Client: What surface does this minibinder cover on its target, bacterial 5-hydroxyisourate hydrolase?

The target sequence is: MSTSPITTHVLDTSRGRPAEGVPVVLERLEDSGEAVVLGRGETDADGRLRDLLPPEPRPKPGTYRITFDTGAYFAAHGTTGFYPSVAITFHLRAPEEHHHVPLLLNPYGFSTYRGS

The starting binder is: QNIVLPSSELREQFREALAIAAELGKITPGTYRYFRRKLEEYERNGDDDAEEMRDLRDILIHLIAQ

Folding the sequences together gives this model.
Amino acid sequence: MSTSPITTHVLDTSRGRPAEGVPVVLERLEDSGEAVVLGRGETDADGRLRDLLPPEPRPKPGTYRITFDTGAYFAAHGTTGFYPSVAITFHLRAPEEHHHVPLLLNPYGFSTYRGS
Amino acid sequence: QNIVLPSSELREQFREALAIAAELGKITPGTYRYFRRKLEEYERNGDDDAEEMRDLRDILIHLIAQ
Repeated sequence: MSTSPITTHVLDTSRGRPAEGVPVVLERLEDSGEAVVLGRGETDADGRLRDLLPPEPRPKPGTYRITFDTGAYFAAHGTTGFYPSVAITFHLRAPEEHHHVPLLLNPYGFSTYRGS
Repeated sequence: QNIVLPSSELREQFREALAIAAELGKITPGTYRYFRRKLEEYERNGDDDAEEMRDLRDILIHLIAQ
């Protein structure tokens, strides 16, 4: 139960498998417009990044941005992709809730949603 | 939001979503094989994988809706 309060999972839908080795940065956007880096990592062999943040303290409510270095991922596979990076900005309103933000990725498209 | 479903119910939901996604042509054969493998692993490993399976079920539901 004690995992990062913000997690992600990257699936490469063009290959039908998890996207391993995707660099990820998590930031909080301050009211000033300044972005504060809160955590970094790379997706594992299952396409997951489970330790972006420690389990405590719980994150402050606010605006967060998770950025995926999709360009590095596609380059490592010899694939030319349309997206050098993908950044997903989302509201964190309930600090006690888990926020899972998956990325479904192919060279010319992506989608995201809030997981349960 | 962090409700953990019983493993048999989650397995049924996953199987159904996978079948629907395949029937509707929403996933490639490679994606289908990946999800089948994960289901088989879940059946072997039990409830320890429930969070992962819920995540993968949500992926299938999302793909169906595309």

Consultant: A patch of strands and adjoining loops, mixing hydrophobic, polar and positively charged side chains. All the structures and shifts in binding here come from computation, not experiment. Each mutant is built on and compared with the reference, the best design so far.

Client: What does Q1->R/N2->Q/E52->R/I59->L do, in the binder's opening loop and third helix?

Consultant: Computed binding goes down. Neither this mutant nor the starting design can be placed reliably on the target, so contacts offer no explanation.

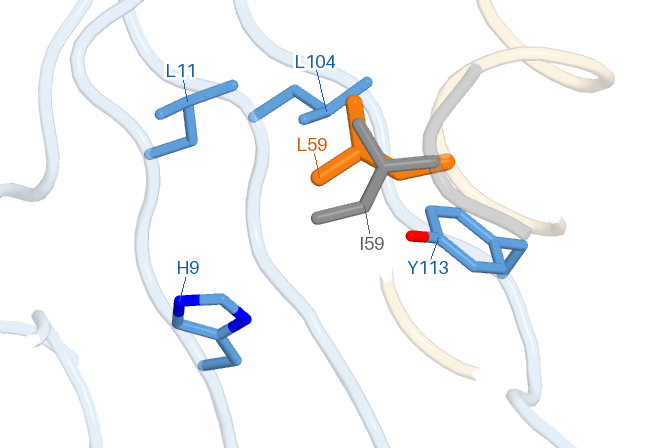
I59->L near target H9, L11, L104 and Y113, with the old side chain gray, the new one orange and target residues blue. In every panel, a dashed line is a polar contact in that particular model; the text goes by what most predictions agree on, which may be fewer bonds.

Client: And N2->R/D55->E, in the same two segments?

Consultant: Computed binding is about level, so the reference stays. The acid at 55 grows longer, but the binder's placement remains uncertain.

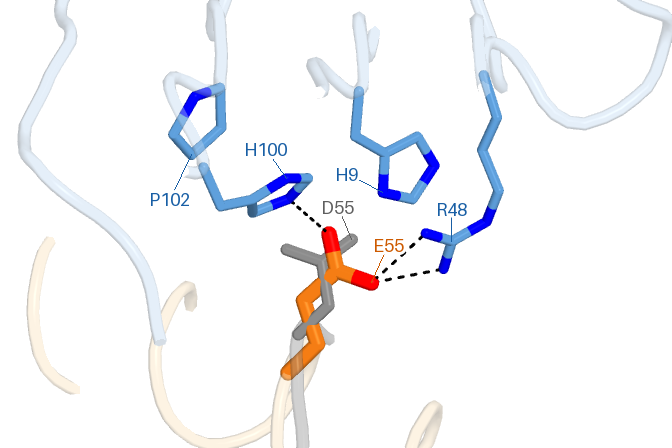
D55->E near target H9, R48, H100 and P102.

Client: What if that position turns hydrophobic, with D55->I?

Consultant: That is predicted to destabilize the complex. With no trustworthy arrangement before or after, the cause is unclear.

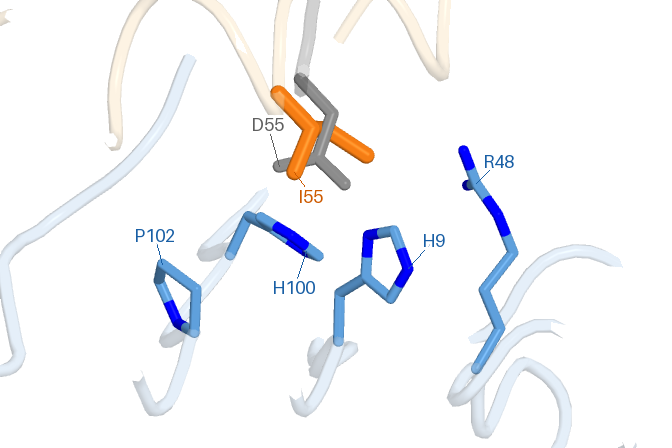
D55->I near target H9, R48, H100 and P102.

Client: How about T31->L, in the second helix?

Consultant: Computed binding goes up sharply, and this mutant becomes the reference. The binder now has a well-defined position, with its L31 resting against target T13 and G16 and forming a backbone-to-backbone hydrogen bond with G16. The larger, nonpolar leucine probably anchors the helix by covering surface that glycine, lacking a side chain, leaves open.

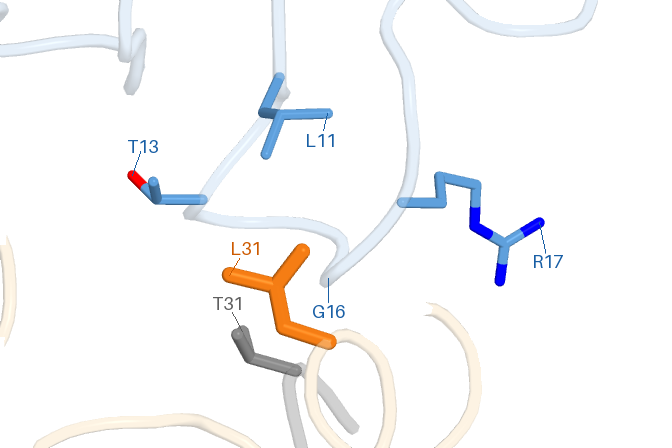
T31->L beside target L11, T13, G16 and R17.

Client: What about G30->K/R37->E/E52->D/L56->H, across the second and third helices?

Consultant: They are predicted to stabilize the complex, and all are carried forward. Binder R37 had no lasting contact, whereas E37 forms a salt bridge with target R17. Binder E52 paired with target R50 but lay near the like-charged D46; the shorter D52 pairs with target R48. Binder H56 settles against target H9, which leucine only grazed, while K30, like the glycine, merely brushes the surface.

Elsewhere, binder L31 and D55 gain packing against target L11 and R48, respectively, while the hydrogen bond to target G16 and two links to target D46 go. Better charge matching is a plausible cause, but no single mutation can be credited.

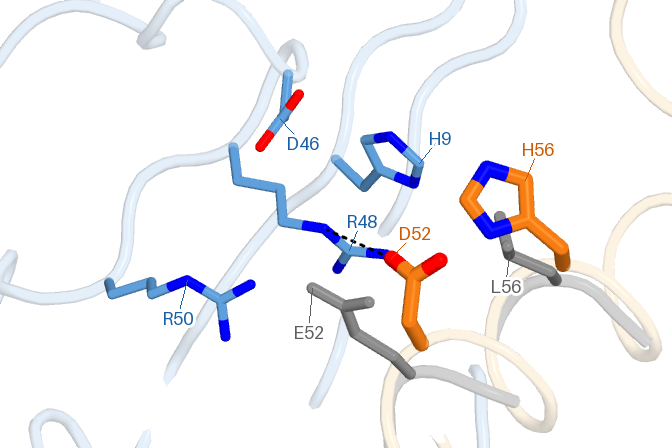
E52->D/L56->H near target H9, D46, R48 and R50.

Client: What happens with T28->N/D55->I, in a loop and the third helix?

Consultant: Computed binding goes up, making this the reference. Binder N28 hydrogen-bonds to the backbone of target T13, which threonine hardly reached. Binder I55 gives up aspartate's hydrogen bonds and salt bridge but lies against target H9, R48 and H100. Binder E51 now pairs with that arginine, and H56 loses its packing. Since D55->I alone hurt the starting design, either its effect depends on context or N28 supplies the gain.

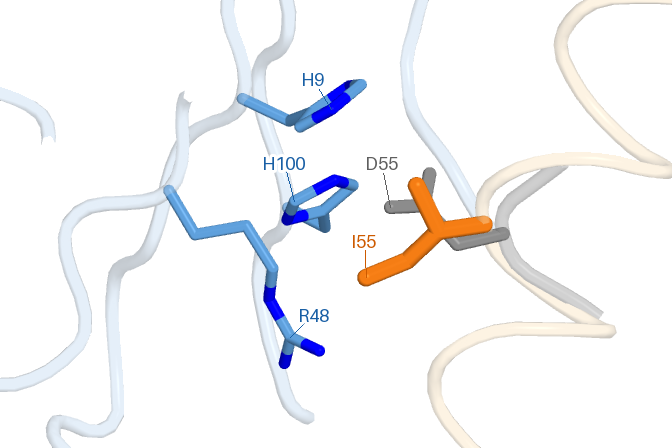
D55->I beside target H9, R48 and H100.

Client: And L31->N/E51->Y/D52->E/D58->K, in the second and third helices?

Consultant: The set is predicted to destabilize the complex severely, leaving no dependable placement. In the reference, binder L31 covers target L11, T13 and G16, binder E51 pairs with target R48, and binder D58 hydrogen-bonds to target S116. A polar residue at 31 or a reversed charge at 58 could be responsible.

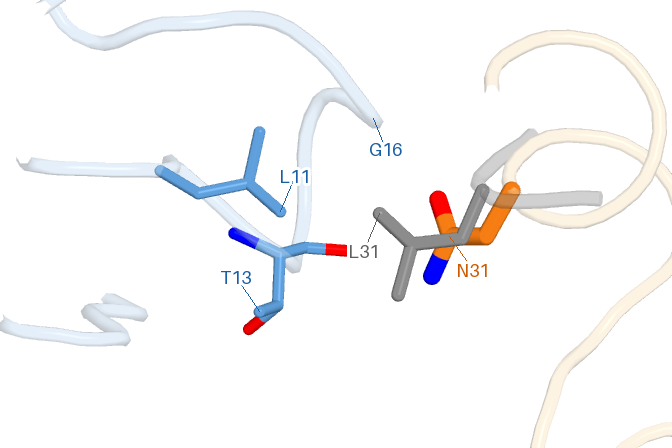
L31->N, overlaid on the reference pose, near target L11, T13 and G16.

Client: Does Q1->S, at the binder's tip, matter?

Consultant: Computed binding hardly moves, and the reference stands. Neither side chain keeps a contact with the target.

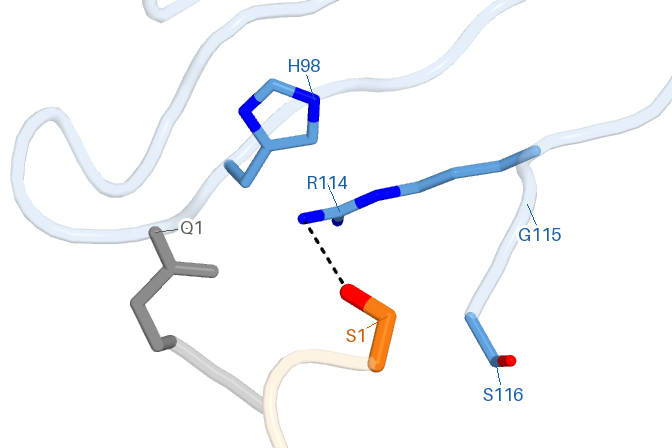
Q1->S, with the old binder overlaid on the new pose, near target H98, R114, G115 and S116.

Client: What about R54->L, in the third helix?

Consultant: It is predicted to be roughly neutral and is not kept. Binder L54 sits against target S116, which arginine only skimmed, and binder Q1 joins it, but binder R57 loses its hydrogen bond there. The changes may cancel.

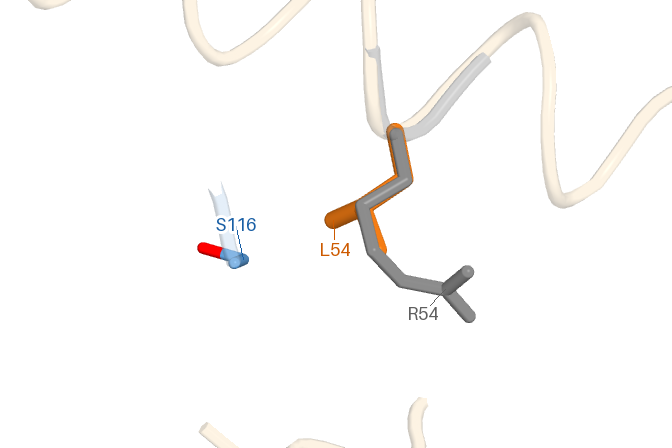
R54->L beside target S116.

Client: How does Y34->W/E37->T/D58->W/L63->H fare, in the second and third helices?

Consultant: Computed binding goes down steeply, and the binder's position becomes uncertain. The replaced Y34 lay against target L11 and P18, while binder E37, D58 and L63 engaged target R17, S116 and L104, respectively. Bulky tryptophans may crowd the interface, and threonine cannot make a salt bridge, but these effects cannot be separated.

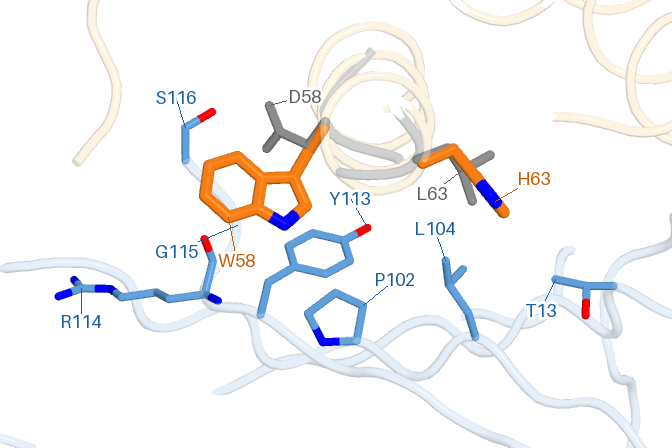
D58->W/L63->H, overlaid on the reference pose, near target T13, L104, Y113 and S116.

Client: And Y34->F/D58->T, at two of those positions?

Consultant: The pair is predicted to destabilize the complex greatly, with no reliable structure resulting. Phenylalanine keeps the ring but lacks the hydroxyl, and threonine removes the carboxylate that hydrogen-bonded to target S116. Either loss could matter, although the reference's contacts show no role for that hydroxyl.

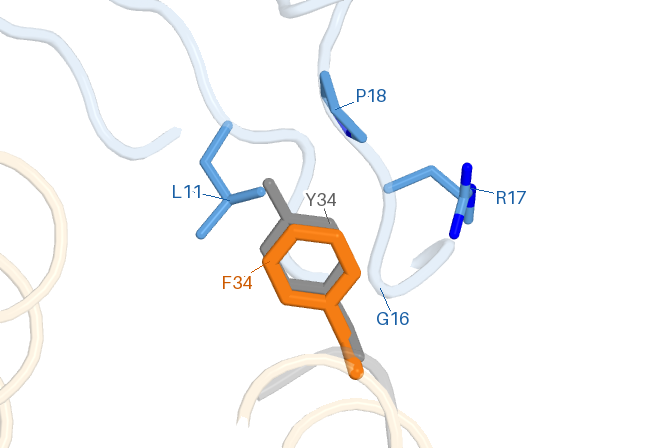
Y34->F, overlaid on the reference pose, near target L11, G16, R17 and P18.

Client: What of L31->V/E51->Q/D58->E/L63->F, in the same helices?

Consultant: Computed binding goes far down, though the binder still has a defined position. Its smaller V31 keeps target T13 but loses L11 and G16, and its neutral Q51 loses the salt bridge. Binder I55 also slips from target R48 and H100. Binder E58 retains the hydrogen bonds to target S116, and F63 reaches target T13 as well as L104, apparently without making up for the losses.

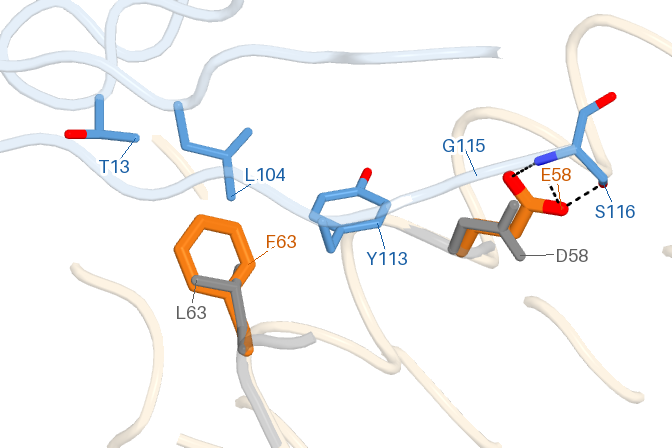
D58->E/L63->F near target T13, L104, Y113, G115 and S116.

Client: What does Q1->S/N2->P/F14->T/H62->F do, in the opening loop and the first and third helices?

Consultant: Computed binding stays much the same, as does the reference. Of these positions, only 62 holds contact with the target. Phenylalanine lies against target L104, S111 and Y113 as histidine did, but lacks its hydrogen bond to S111, and binder L63 leaves target L104. Ring packing may matter more here than that bond.

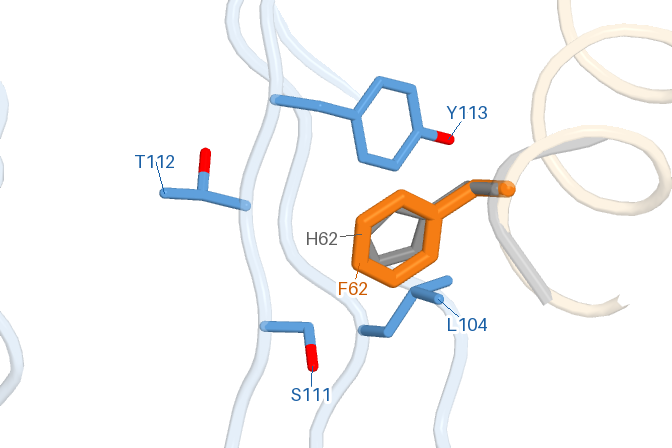
H62->F beside target L104, S111, T112 and Y113.

Client: And N2->L/E51->D, in the opening loop and third helix?

Consultant: Predicted stability is essentially unchanged, so neither is adopted. Binder position 2 stays out of contact, and the shorter D51 no longer reaches target R48, suggesting that this salt bridge is dispensable.

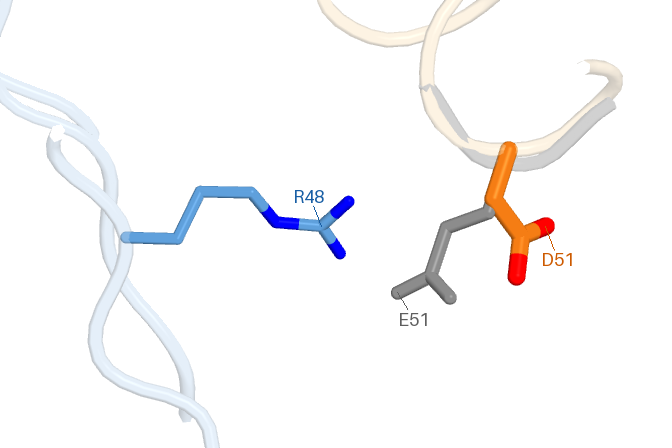
E51->D near target R48.

Client: How about Y34->I/H62->Y, in the second and third helices?

Consultant: Computed binding goes down heavily, and no convincing placement remains. Isoleucine removes the ring that covered target L11 and P18, while tyrosine may be too long beside target S111. Phenylalanine was tolerated at 62, which casts suspicion on position 34, though tyrosine's extra hydroxyl could also interfere.

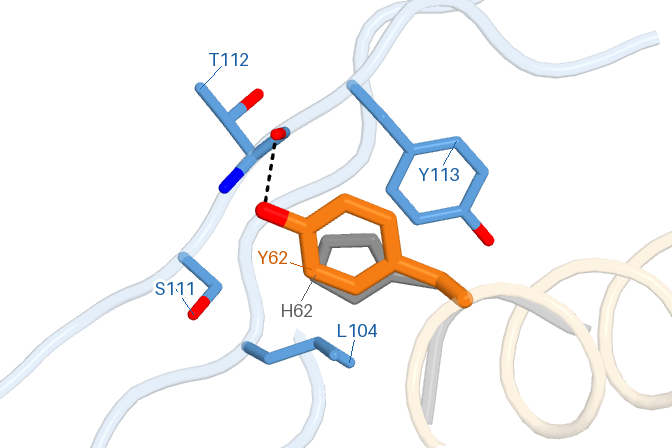
H62->Y near target L104, S111, T112 and Y113.

Client: What comes of N2->L/N28->D/E51->D/I59->L, in the loops and third helix?

Consultant: This mutant is predicted to destabilize the complex strongly. N2->L/E51->D was about neutral, which points toward the other two mutations. Binder D28 loses the hydrogen bond to the target's T13 backbone, perhaps because aspartate lacks asparagine's donor group. Binder L59 keeps target L104 but trades L11 for Y113, while binder F35 and I55 lose target L11 and R48, respectively. Leucine's different branching may shift the packing.

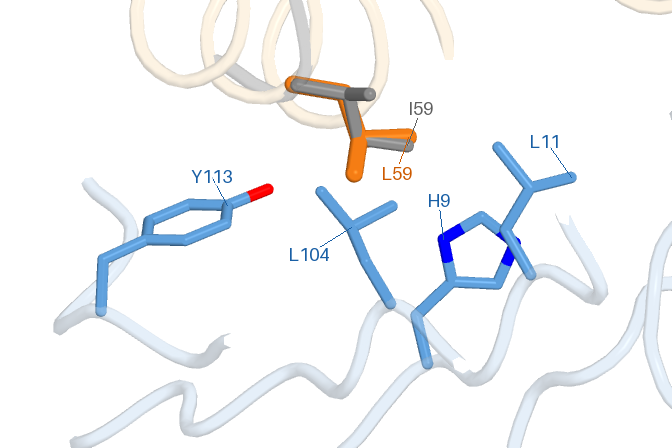
I59->L beside target H9, L11, L104 and Y113.

Client: And K30->A, in the second helix?

Consultant: Computed binding holds about steady, and the reference is retained. Lysine rested against target R15, whereas alanine only grazes R15 and G16, so that contact seems to contribute little.

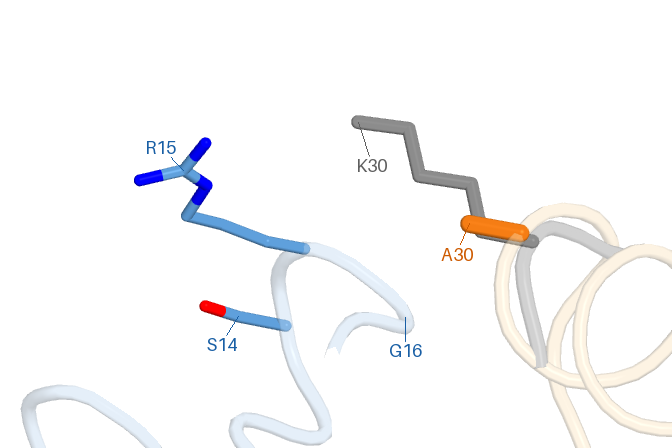
K30->A near target S14, R15 and G16.

Client: Which design is best overall?

Consultant: The one carrying T28->N/G30->K/T31->L/R37->E/E52->D/D55->I/L56->H. Its interface is confidently modelled, and its computed binding is far above that of the start.

Its sequence is: QNIVLPSSELREQFREALAIAAELGKINPKLYRYFREKLEEYERNGDDDAEDMRIHRDILIHLIAQ

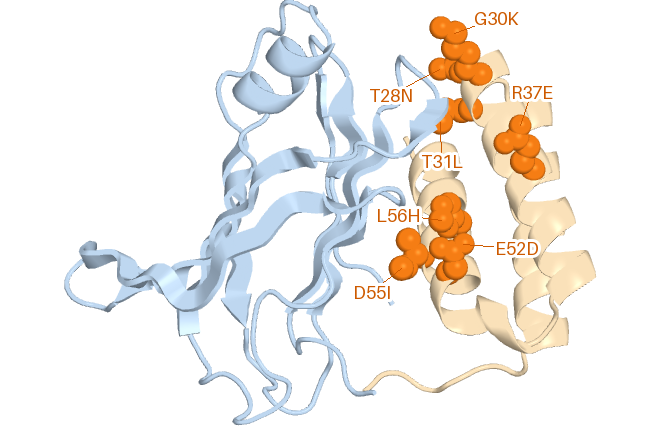
The whole final complex, with the target pale blue, the binder pale orange and side chains that differ from the start as orange spheres.

Client: So what does this target want from a binder?

Consultant: The predictions favor a hydrophobic center over target L11 and L104. Leucine at binder position 31 has the clearest support, joined by aromatic Y34 and F35, aliphatic I59 and L63, and a histidine or phenylalanine ring at 62. In that setting, binder I55 covers target H9, R48 and H100.

Around the edge, they favor asparagine at 28 for the target's T13 backbone, an acid at 37 for target R17, and aspartate at 58, alongside R57, for target S116, though the evidence comes from contacts and combined mutations. Binder positions 1, 2, 30, 51 and 54 look tolerant. The predictions argue against a smaller or polar residue at 31 and, less certainly, against replacing binder N28, Y34, D58 or I59, even with close chemical relatives.